The target is a WXG100 family type VII secretion target from Streptomyces.

Target sequence: MSHTFEELVAKQRAADEAHTRVEQLRETYGPPAQERWTGTQSGTYETALRAWRDLARDLQTALSEYASEAGRPRPEIETEVERAARSGPADGGAPGTDGA

Starting nanobody, numbered sequentially: EVQLVESGGGVVQPGGSLRLSCAASGFIVSRRIMYWYRQAAGIERELIAAISSFGVTLYVDSVKGRFTISRDNSENTMYLQMNSLRAEDTGLYYCARARDVGNFTLSPDVEIDSWGQGTLVTVSS

This is the structural model for those sequences.
């Protein structure tokens, strides 16, 4: 396999952290269209947005490759990886114990 | 298991308003690109509105200024507020989750990996 499940979970966490950073900047600076951002604020926001976009693309590529190699639907893998990323490092591999 | 359930459709007179809901389970709505589609009888589904994971919205020209997409992250729900409704707005309305996590676009070629069952909106004169 080109990727492991644990690697996908790590990529998911990295992308989620970057997403949170962009959200925090939007909350701190206000919406770009309605606020007068300084040049420094715009630069900081754009850097954070680019970092998130790169991590999201890396995750998406890895999920697609993993799903293809495993012969499984990508949405199933995404759900499992997202669940594991929220649960913390020690508990990421306990399938079938989630309530439904 | 990813599920999307639309509600809020109904019958309304021209010029009226409706608010549609798309309740999601199995994923976090605010971490994904989400779409609204509609389908009139005898026509393929058309993309009408999109919201990014950061809350940025895009609309097709035919609904711009009349429809507003929004979401409530505490309810894991996306909304479509439809104002100034016209007869041509009649159809089945679907919410959908984009396959792509980060490529936010209003292209008719976007790939969808999960659909709701649809809610019917009828604008009768």
């Amino acid at each position: 396999m080109s990727h492991t499940f644990e690697e996908l979970v790590a990529k998911q966490r990295a992308a989620d952290e970057a997403h949170t950073r962009v959200e925090q900047l939007r909350e701190t600076y206000g919406p770009p269209a309605q606020e007068r951002w300084t040049g420094t604020q715009s630069g900081t926001y754009e850097t954070a947005l680019r970092a998130w976009r790169d991590l999201a693309r890396d995750l998406q590529t890895a999920l697609s490759e993993y799903a293809s190699e495993a012969g499984r639907p990508r949405p199933e893998i995404e759900t499992e990886v997202e669940r594991a990323a929220r649960s913390g490092p020690a508990d990421g591999g306990a399938p079938g114990t989630d309530g439904a | 298991e990813v599920q999307l359930v639309e509600s809020g459709g109904g019958v309304v007179q021209p010029g009226g308003s409706l608010r549609l809901s798309c309740a999601a389970s199995g994923f976090i709505v605010s971490r994904r690109i989400m779409y609204w589609y509609r389908q009139a009888a005898g026509i393929e589904r058309e993309l009408i509105a999109a919201i990014s994971s950061f809350g940025v919205t895009l609309y097709v020209d035919s609904v711009k200024g009349r429809f507003t997409i929004s979401r409530d992250n505490s309810e894991n729900t996306m909304y479509l507020q439809m104002n100034s409704l016209r007869a041509e707005d009649t159809g089945l309305y679907y919410c959908a989750r984009a396959r792509d996590v980060g490529n936010f676009t209003l292209s008719p070629d976007v790939e969808i990996d999960s659909w709701g069952q649809g809610t019917l909106v009828t604008v009768s004169s």

Every structure and binding outcome below comes from computed models of the interface, not from measurement.

## Step 1: V56D

The binder was changed by V56D in CDR2, and what followed was a large gain in predicted binding. The starting design could not be placed reliably on the target, whereas this variant docked with D56 in a salt bridge to target R26. A carboxylate probably suited that arginine better than valine did. This became the current lead.

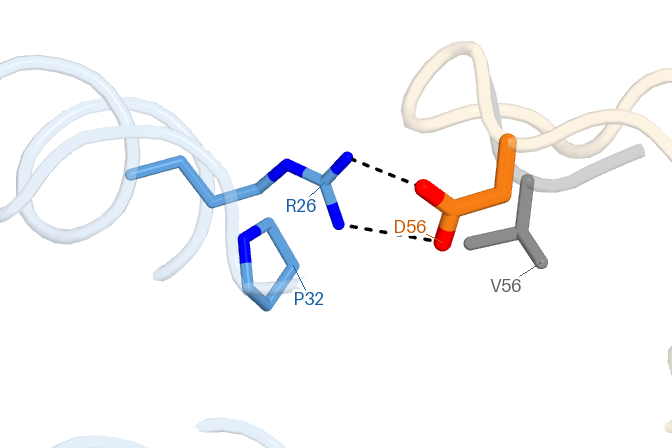
V56D, with the old side chain gray, the new one orange, and target R26 and P32 blue. Dashes in these pictures mark polar contacts in a single prediction; the text follows the consensus of the predictions, so the two can differ.

## Step 2: S53N

Predicted affinity with S53N was severely compromised. In CDR2, S53 had rested against target H19 and hydrogen-bonded to it, while N53 leaned on target W52 instead. Binder R31 also stopped packing against H19, and a new salt bridge from binder D100 to target R57 did not compensate. Asparagine may have been too large to take serine's place. The lead kept S53.

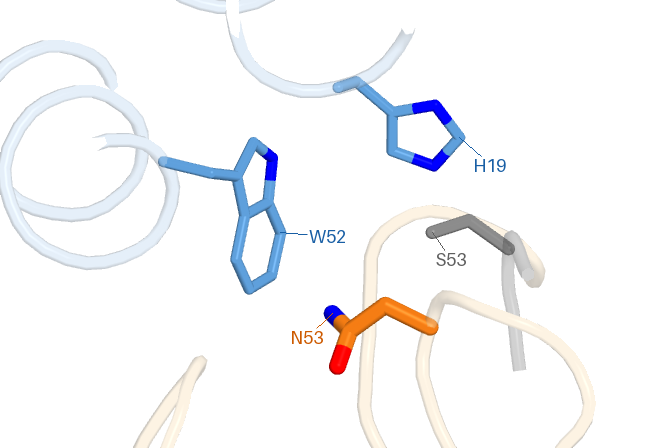
S53N beside target H19 and W52.

## Step 3: F27L

Following F27L in CDR1, the modelled complex showed impaired binding. Both side chains only grazed target E82, so their direct contacts did not explain the drop. Elsewhere, packing by binder R31 shifted from target H19 to E82, suggesting that the aromatic ring helped shape the loop. F27 stayed.

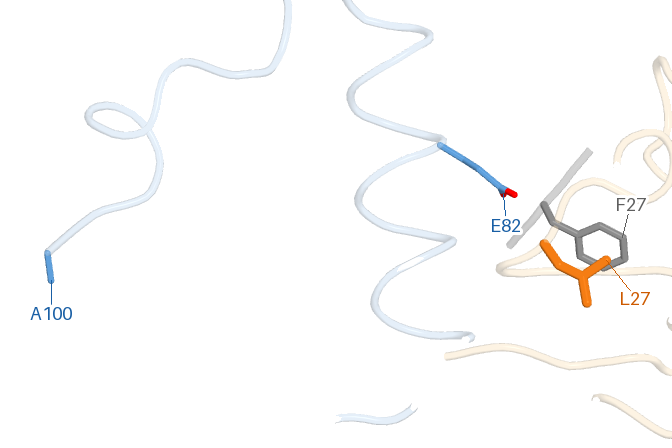
F27L with target E82 and A100.

## Step 4: R31D

With R31D, the binder was predicted to hold the target far less firmly. R31 in CDR1 had formed a salt bridge with target D16, and had both packed against and hydrogen-bonded to target H19. The aspartate variant had no dependable binding mode, plausibly because an acid now faced an acidic patch. It was dropped.

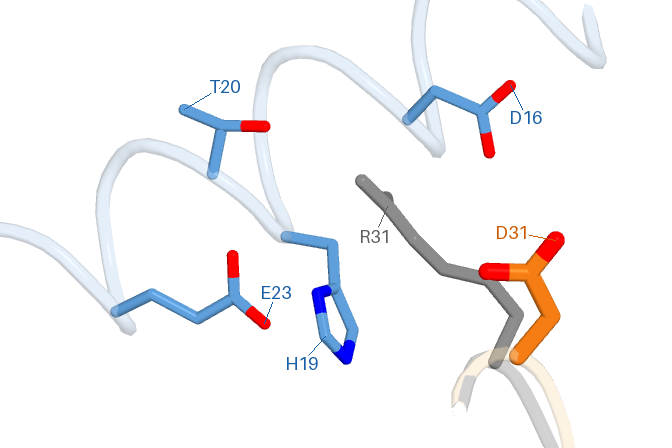
R31D laid onto the earlier pose, near target D16, H19, T20 and E23.

## Step 5: I28K

I28K was expected to weaken binding sharply. Isoleucine at this CDR1 position had lain against target R86, and lysine put a positive charge next to that same arginine. Repulsion was the likely cause, and the disturbance spread, with binder R31 and F54 losing their packing on target H19 and E23, respectively. The current lead was unchanged.

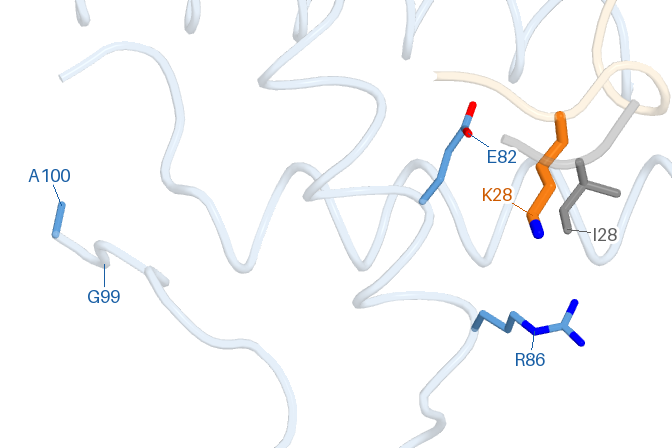
I28K near target E82 and R86.

## Step 6: R99A

The replacement R99A in CDR3 brought an impairment in predicted binding. Despite their like charges, R99 had packed against target R74 and shared a backbone hydrogen bond with it, whereas A99 merely brushed target Q60. The long side chain's contacts apparently outweighed the repulsion, and R99 was retained.

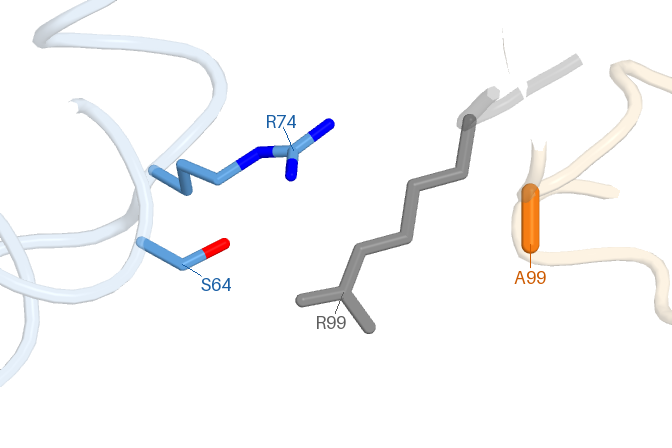
R99A with target S64 and R74.

## Step 7: D56Q

Computed affinity for D56Q was badly compromised. The salt bridge from D56 to target R26 disappeared, and the binder no longer settled into a credible pose. Glutamine is polar, but it is neutral and longer than aspartate, and polarity alone seemed insufficient here. D56 stayed.

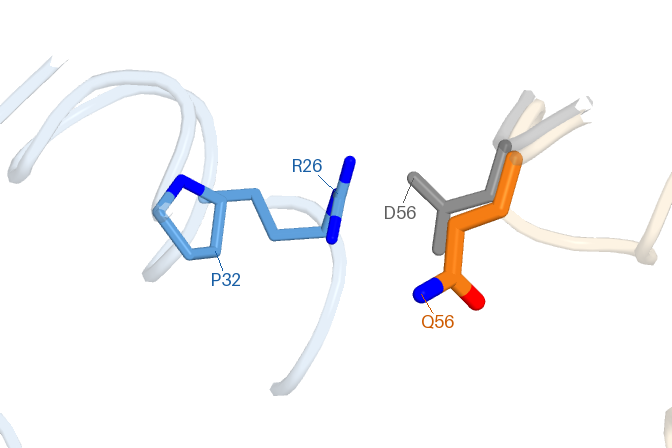
D56Q with target R26 and P32.

## Step 8: R31N

Following R31N, the complex showed greatly impaired binding in the prediction. Where arginine had engaged target D16 and H19, asparagine left the binder's placement uncertain. Since a neutral residue fared badly too, the trouble with R31D probably included the loss of a long, positive side chain. The lead kept R31.

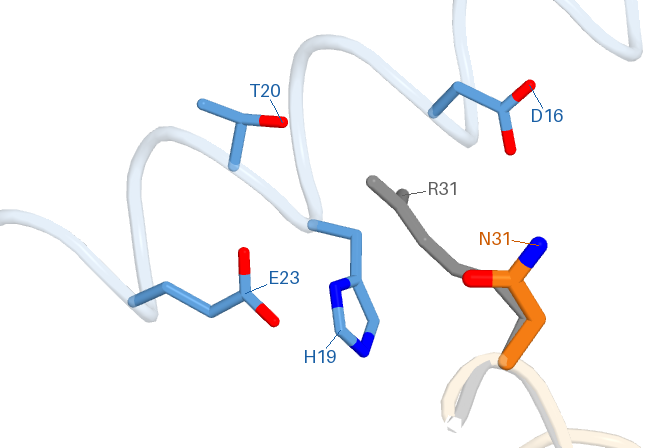
R31N laid onto the earlier pose, near target D16, H19, T20 and E23.

## Step 9: S53K

With S53K, the modelled binder held the target much less firmly. Serine's close fit and hydrogen bond with target H19 gave way to a complex with no reliable arrangement. Together with S53N, this suggested that there was room only for a small side chain. S53 was kept.

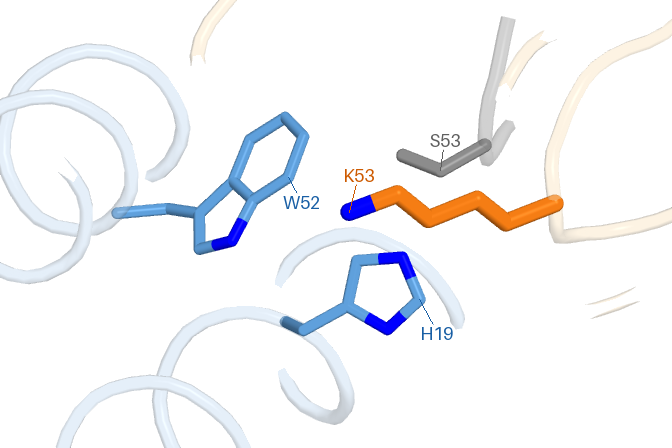
S53K beside target H19 and W52.

## Step 10: I28L

I28L was expected to improve binding. Leucine sat against target R86 just as isoleucine had, so the contacts offered no clear explanation. Its different branching may have fitted the arginine's hydrocarbon stem more comfortably. The design with V56D and I28L became the current lead.

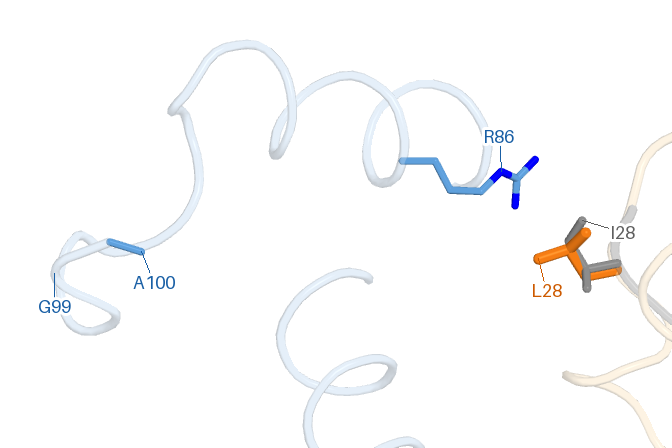
I28L with target R86, G99 and A100.

## Step 11: G102L

The binder was changed by G102L in CDR3, and predicted binding was enhanced. Glycine had scarcely reached target W52 and R53, while leucine nestled against W52, R53, A56 and R57 along the helix. It probably covered nonpolar surface that glycine had left bare. Hydrogen bonds also appeared from binder R31 to target H19 and T20, along with a backbone one between binder V101 and target Q60. G102L was carried forward.

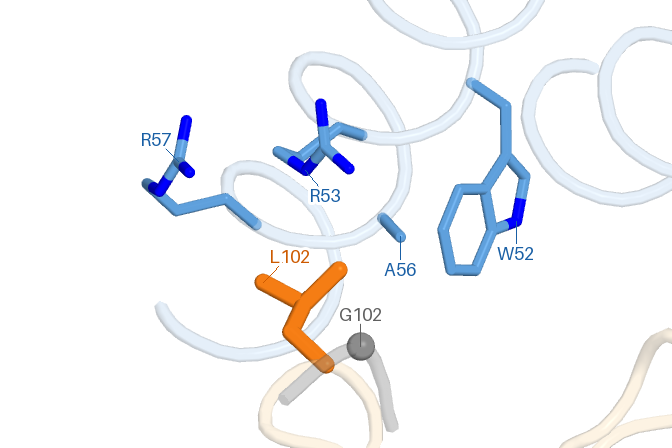
G102L with target W52, R53, A56 and R57.

## Step 12: D56P

Predicted affinity with D56P was essentially unaltered. Proline traded the salt bridge with target R26 for packing against it, while binder F54 lost its contact with that arginine. A negative charge was therefore not indispensable, at least in this stronger background. Proline's rigidity may have supported the loop in a way valine and glutamine had not. The lead retained D56.

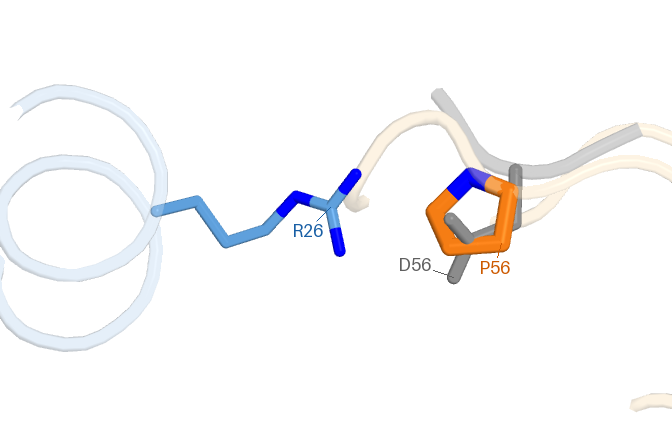
D56P beside target R26.

## Step 13: R97S

Following R97S in CDR3, the computed complex showed weaker binding. R97 had formed a salt bridge with target E78, but the short, neutral serine made no consistent target contact. Neighboring binder arginines changed partners, with R99 taking up E78 and R32 moving from E78 to target E82. That reshuffle apparently fell short of the original pairing, and R97 stayed.

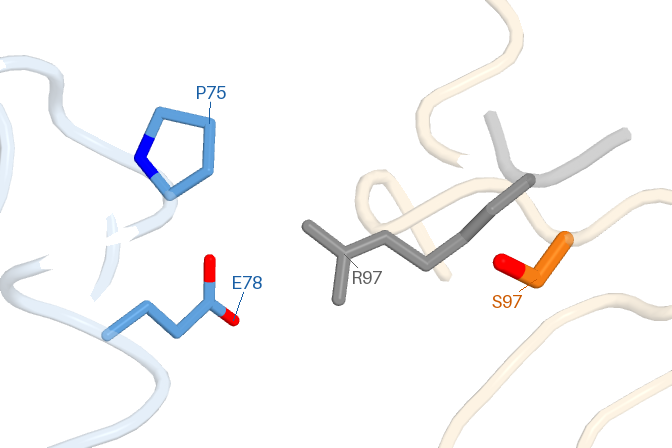
R97S with target P75 and E78.

## Step 14: L28S

With L28S, the binder was predicted to hold the target about as firmly as before. In the current lead, L28 only skimmed target R86, and serine hydrogen-bonded to it instead. The new bond may have offset what little packing was lost, since arginine can accept either kind of partner. L28 remained.

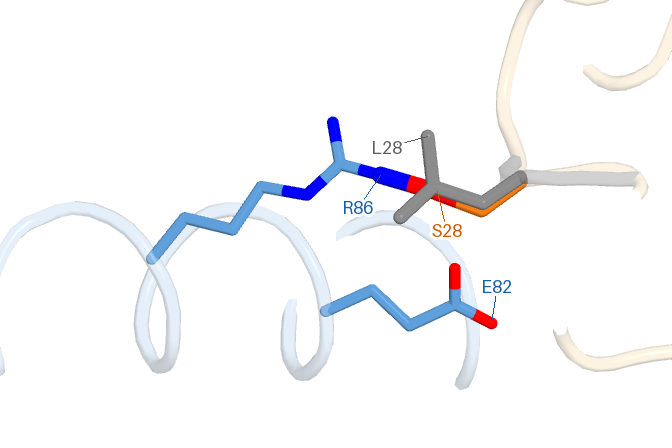
L28S near target E82 and R86.

## Step 15: F54Y

F54Y in CDR2 was expected to weaken binding greatly. F54 had packed between two helical stretches of the target, touching H19, V22, E23 and R26 on one and L49 and W52 on the other. Tyrosine kept only the packing on V22, L49 and W52, though it gained a backbone hydrogen bond with R26. The added hydroxyl probably fitted poorly in this snug site and displaced the ring. The lead kept F54.

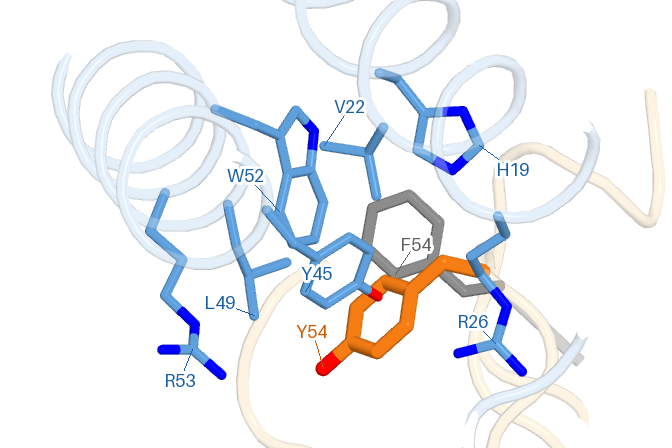
F54Y among target H19, V22, R26, Y45, L49, W52 and R53.

## Step 16: F27K

The replacement F27K brought a large loss in predicted binding. F27 had made only glancing contact with target E82, and lysine found no lasting partner. Nearby, binder G26 lost its backbone hydrogen bond with target T79, and binder R31 lost its hydrogen bond to target H19 and salt bridge to E23. As with F27L, this pointed to a role for the ring in organizing CDR1. F27 was retained.

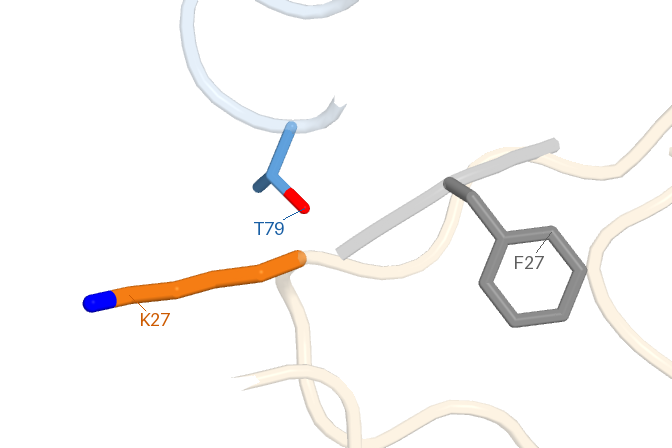
F27K near target T79, with the old binder laid onto the new pose.

## Step 17: R31K

Modelled affinity for R31K was about the same. R31 had made salt bridges with target D16 and E23 and hydrogen bonds with H19 and T20, yet lysine kept only the packing on H19. Given how aspartate and asparagine had fared in an earlier lead, length and positive charge seemed to matter more than those particular bonds. The current lead stayed as it was.

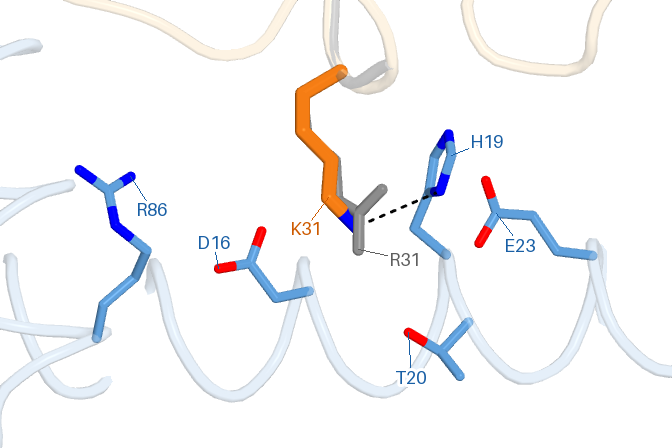
R31K with target D16, H19, T20 and E23.

## Step 18: D113I

Following D113I in CDR3, the predicted complex showed impaired binding. Both residues lay against target P75, and isoleucine removed a negative charge close to target E78. However, binder R97 lost its salt bridge with E78, and binder G26 its backbone hydrogen bond with target T79. The aspartate may have helped position R97. The replacement was not kept.

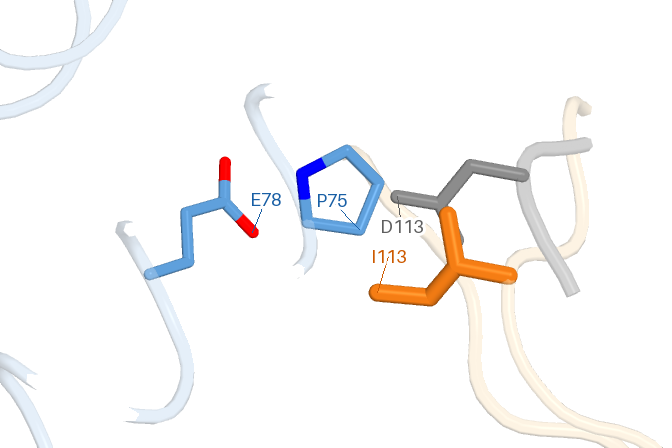
D113I beside target P75 and E78.

## What the predictions favor

The best design in the series carried V56D, I28L and G102L, and its predicted binding ranked far above that of the start.

Final sequence: EVQLVESGGGVVQPGGSLRLSCAASGFLVSRRIMYWYRQAAGIERELIAAISSFGDTLYVDSVKGRFTISRDNSENTMYLQMNSLRAEDTGLYYCARARDVLNFTLSPDVEIDSWGQGTLVTVSS

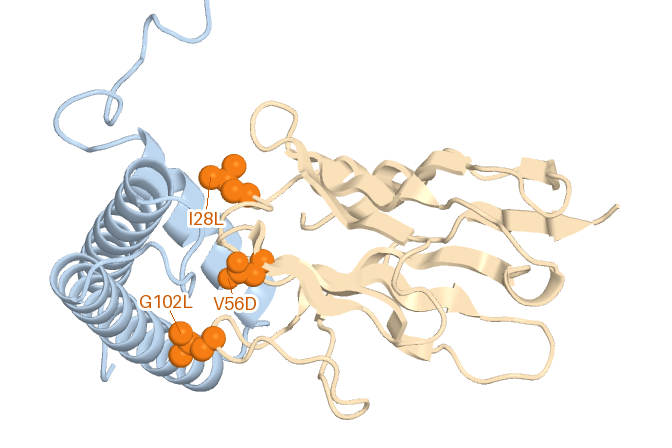
The final complex, with the target pale blue, the binder pale orange, and side chains that differ from the start as orange spheres.

In the binder's CDR2, the predictions favored phenylalanine at 54 between the target helices, a small serine at 53 against target H19, and aspartate at 56 facing target R26, with proline a comparable option. In CDR1, they favored a long, positive side chain at 31 near target D16 and E23, phenylalanine at 27, and leucine or serine at 28 beside target R86. In CDR3, they preferred leucine at 102 against the target helix from W52 to R57, and arginine at 97 paired with target E78.

The models argued against enlarging binder position 53, adding a hydroxyl at 54, using valine or glutamine at 56, putting aspartate or asparagine at 31, or placing lysine at 27 or 28. They also favored keeping residues that looked dispensable or unfavorable: binder F27 hardly touched the target, and binder R99 and D113 sat near like charges, yet every replacement tried at those positions lowered predicted binding.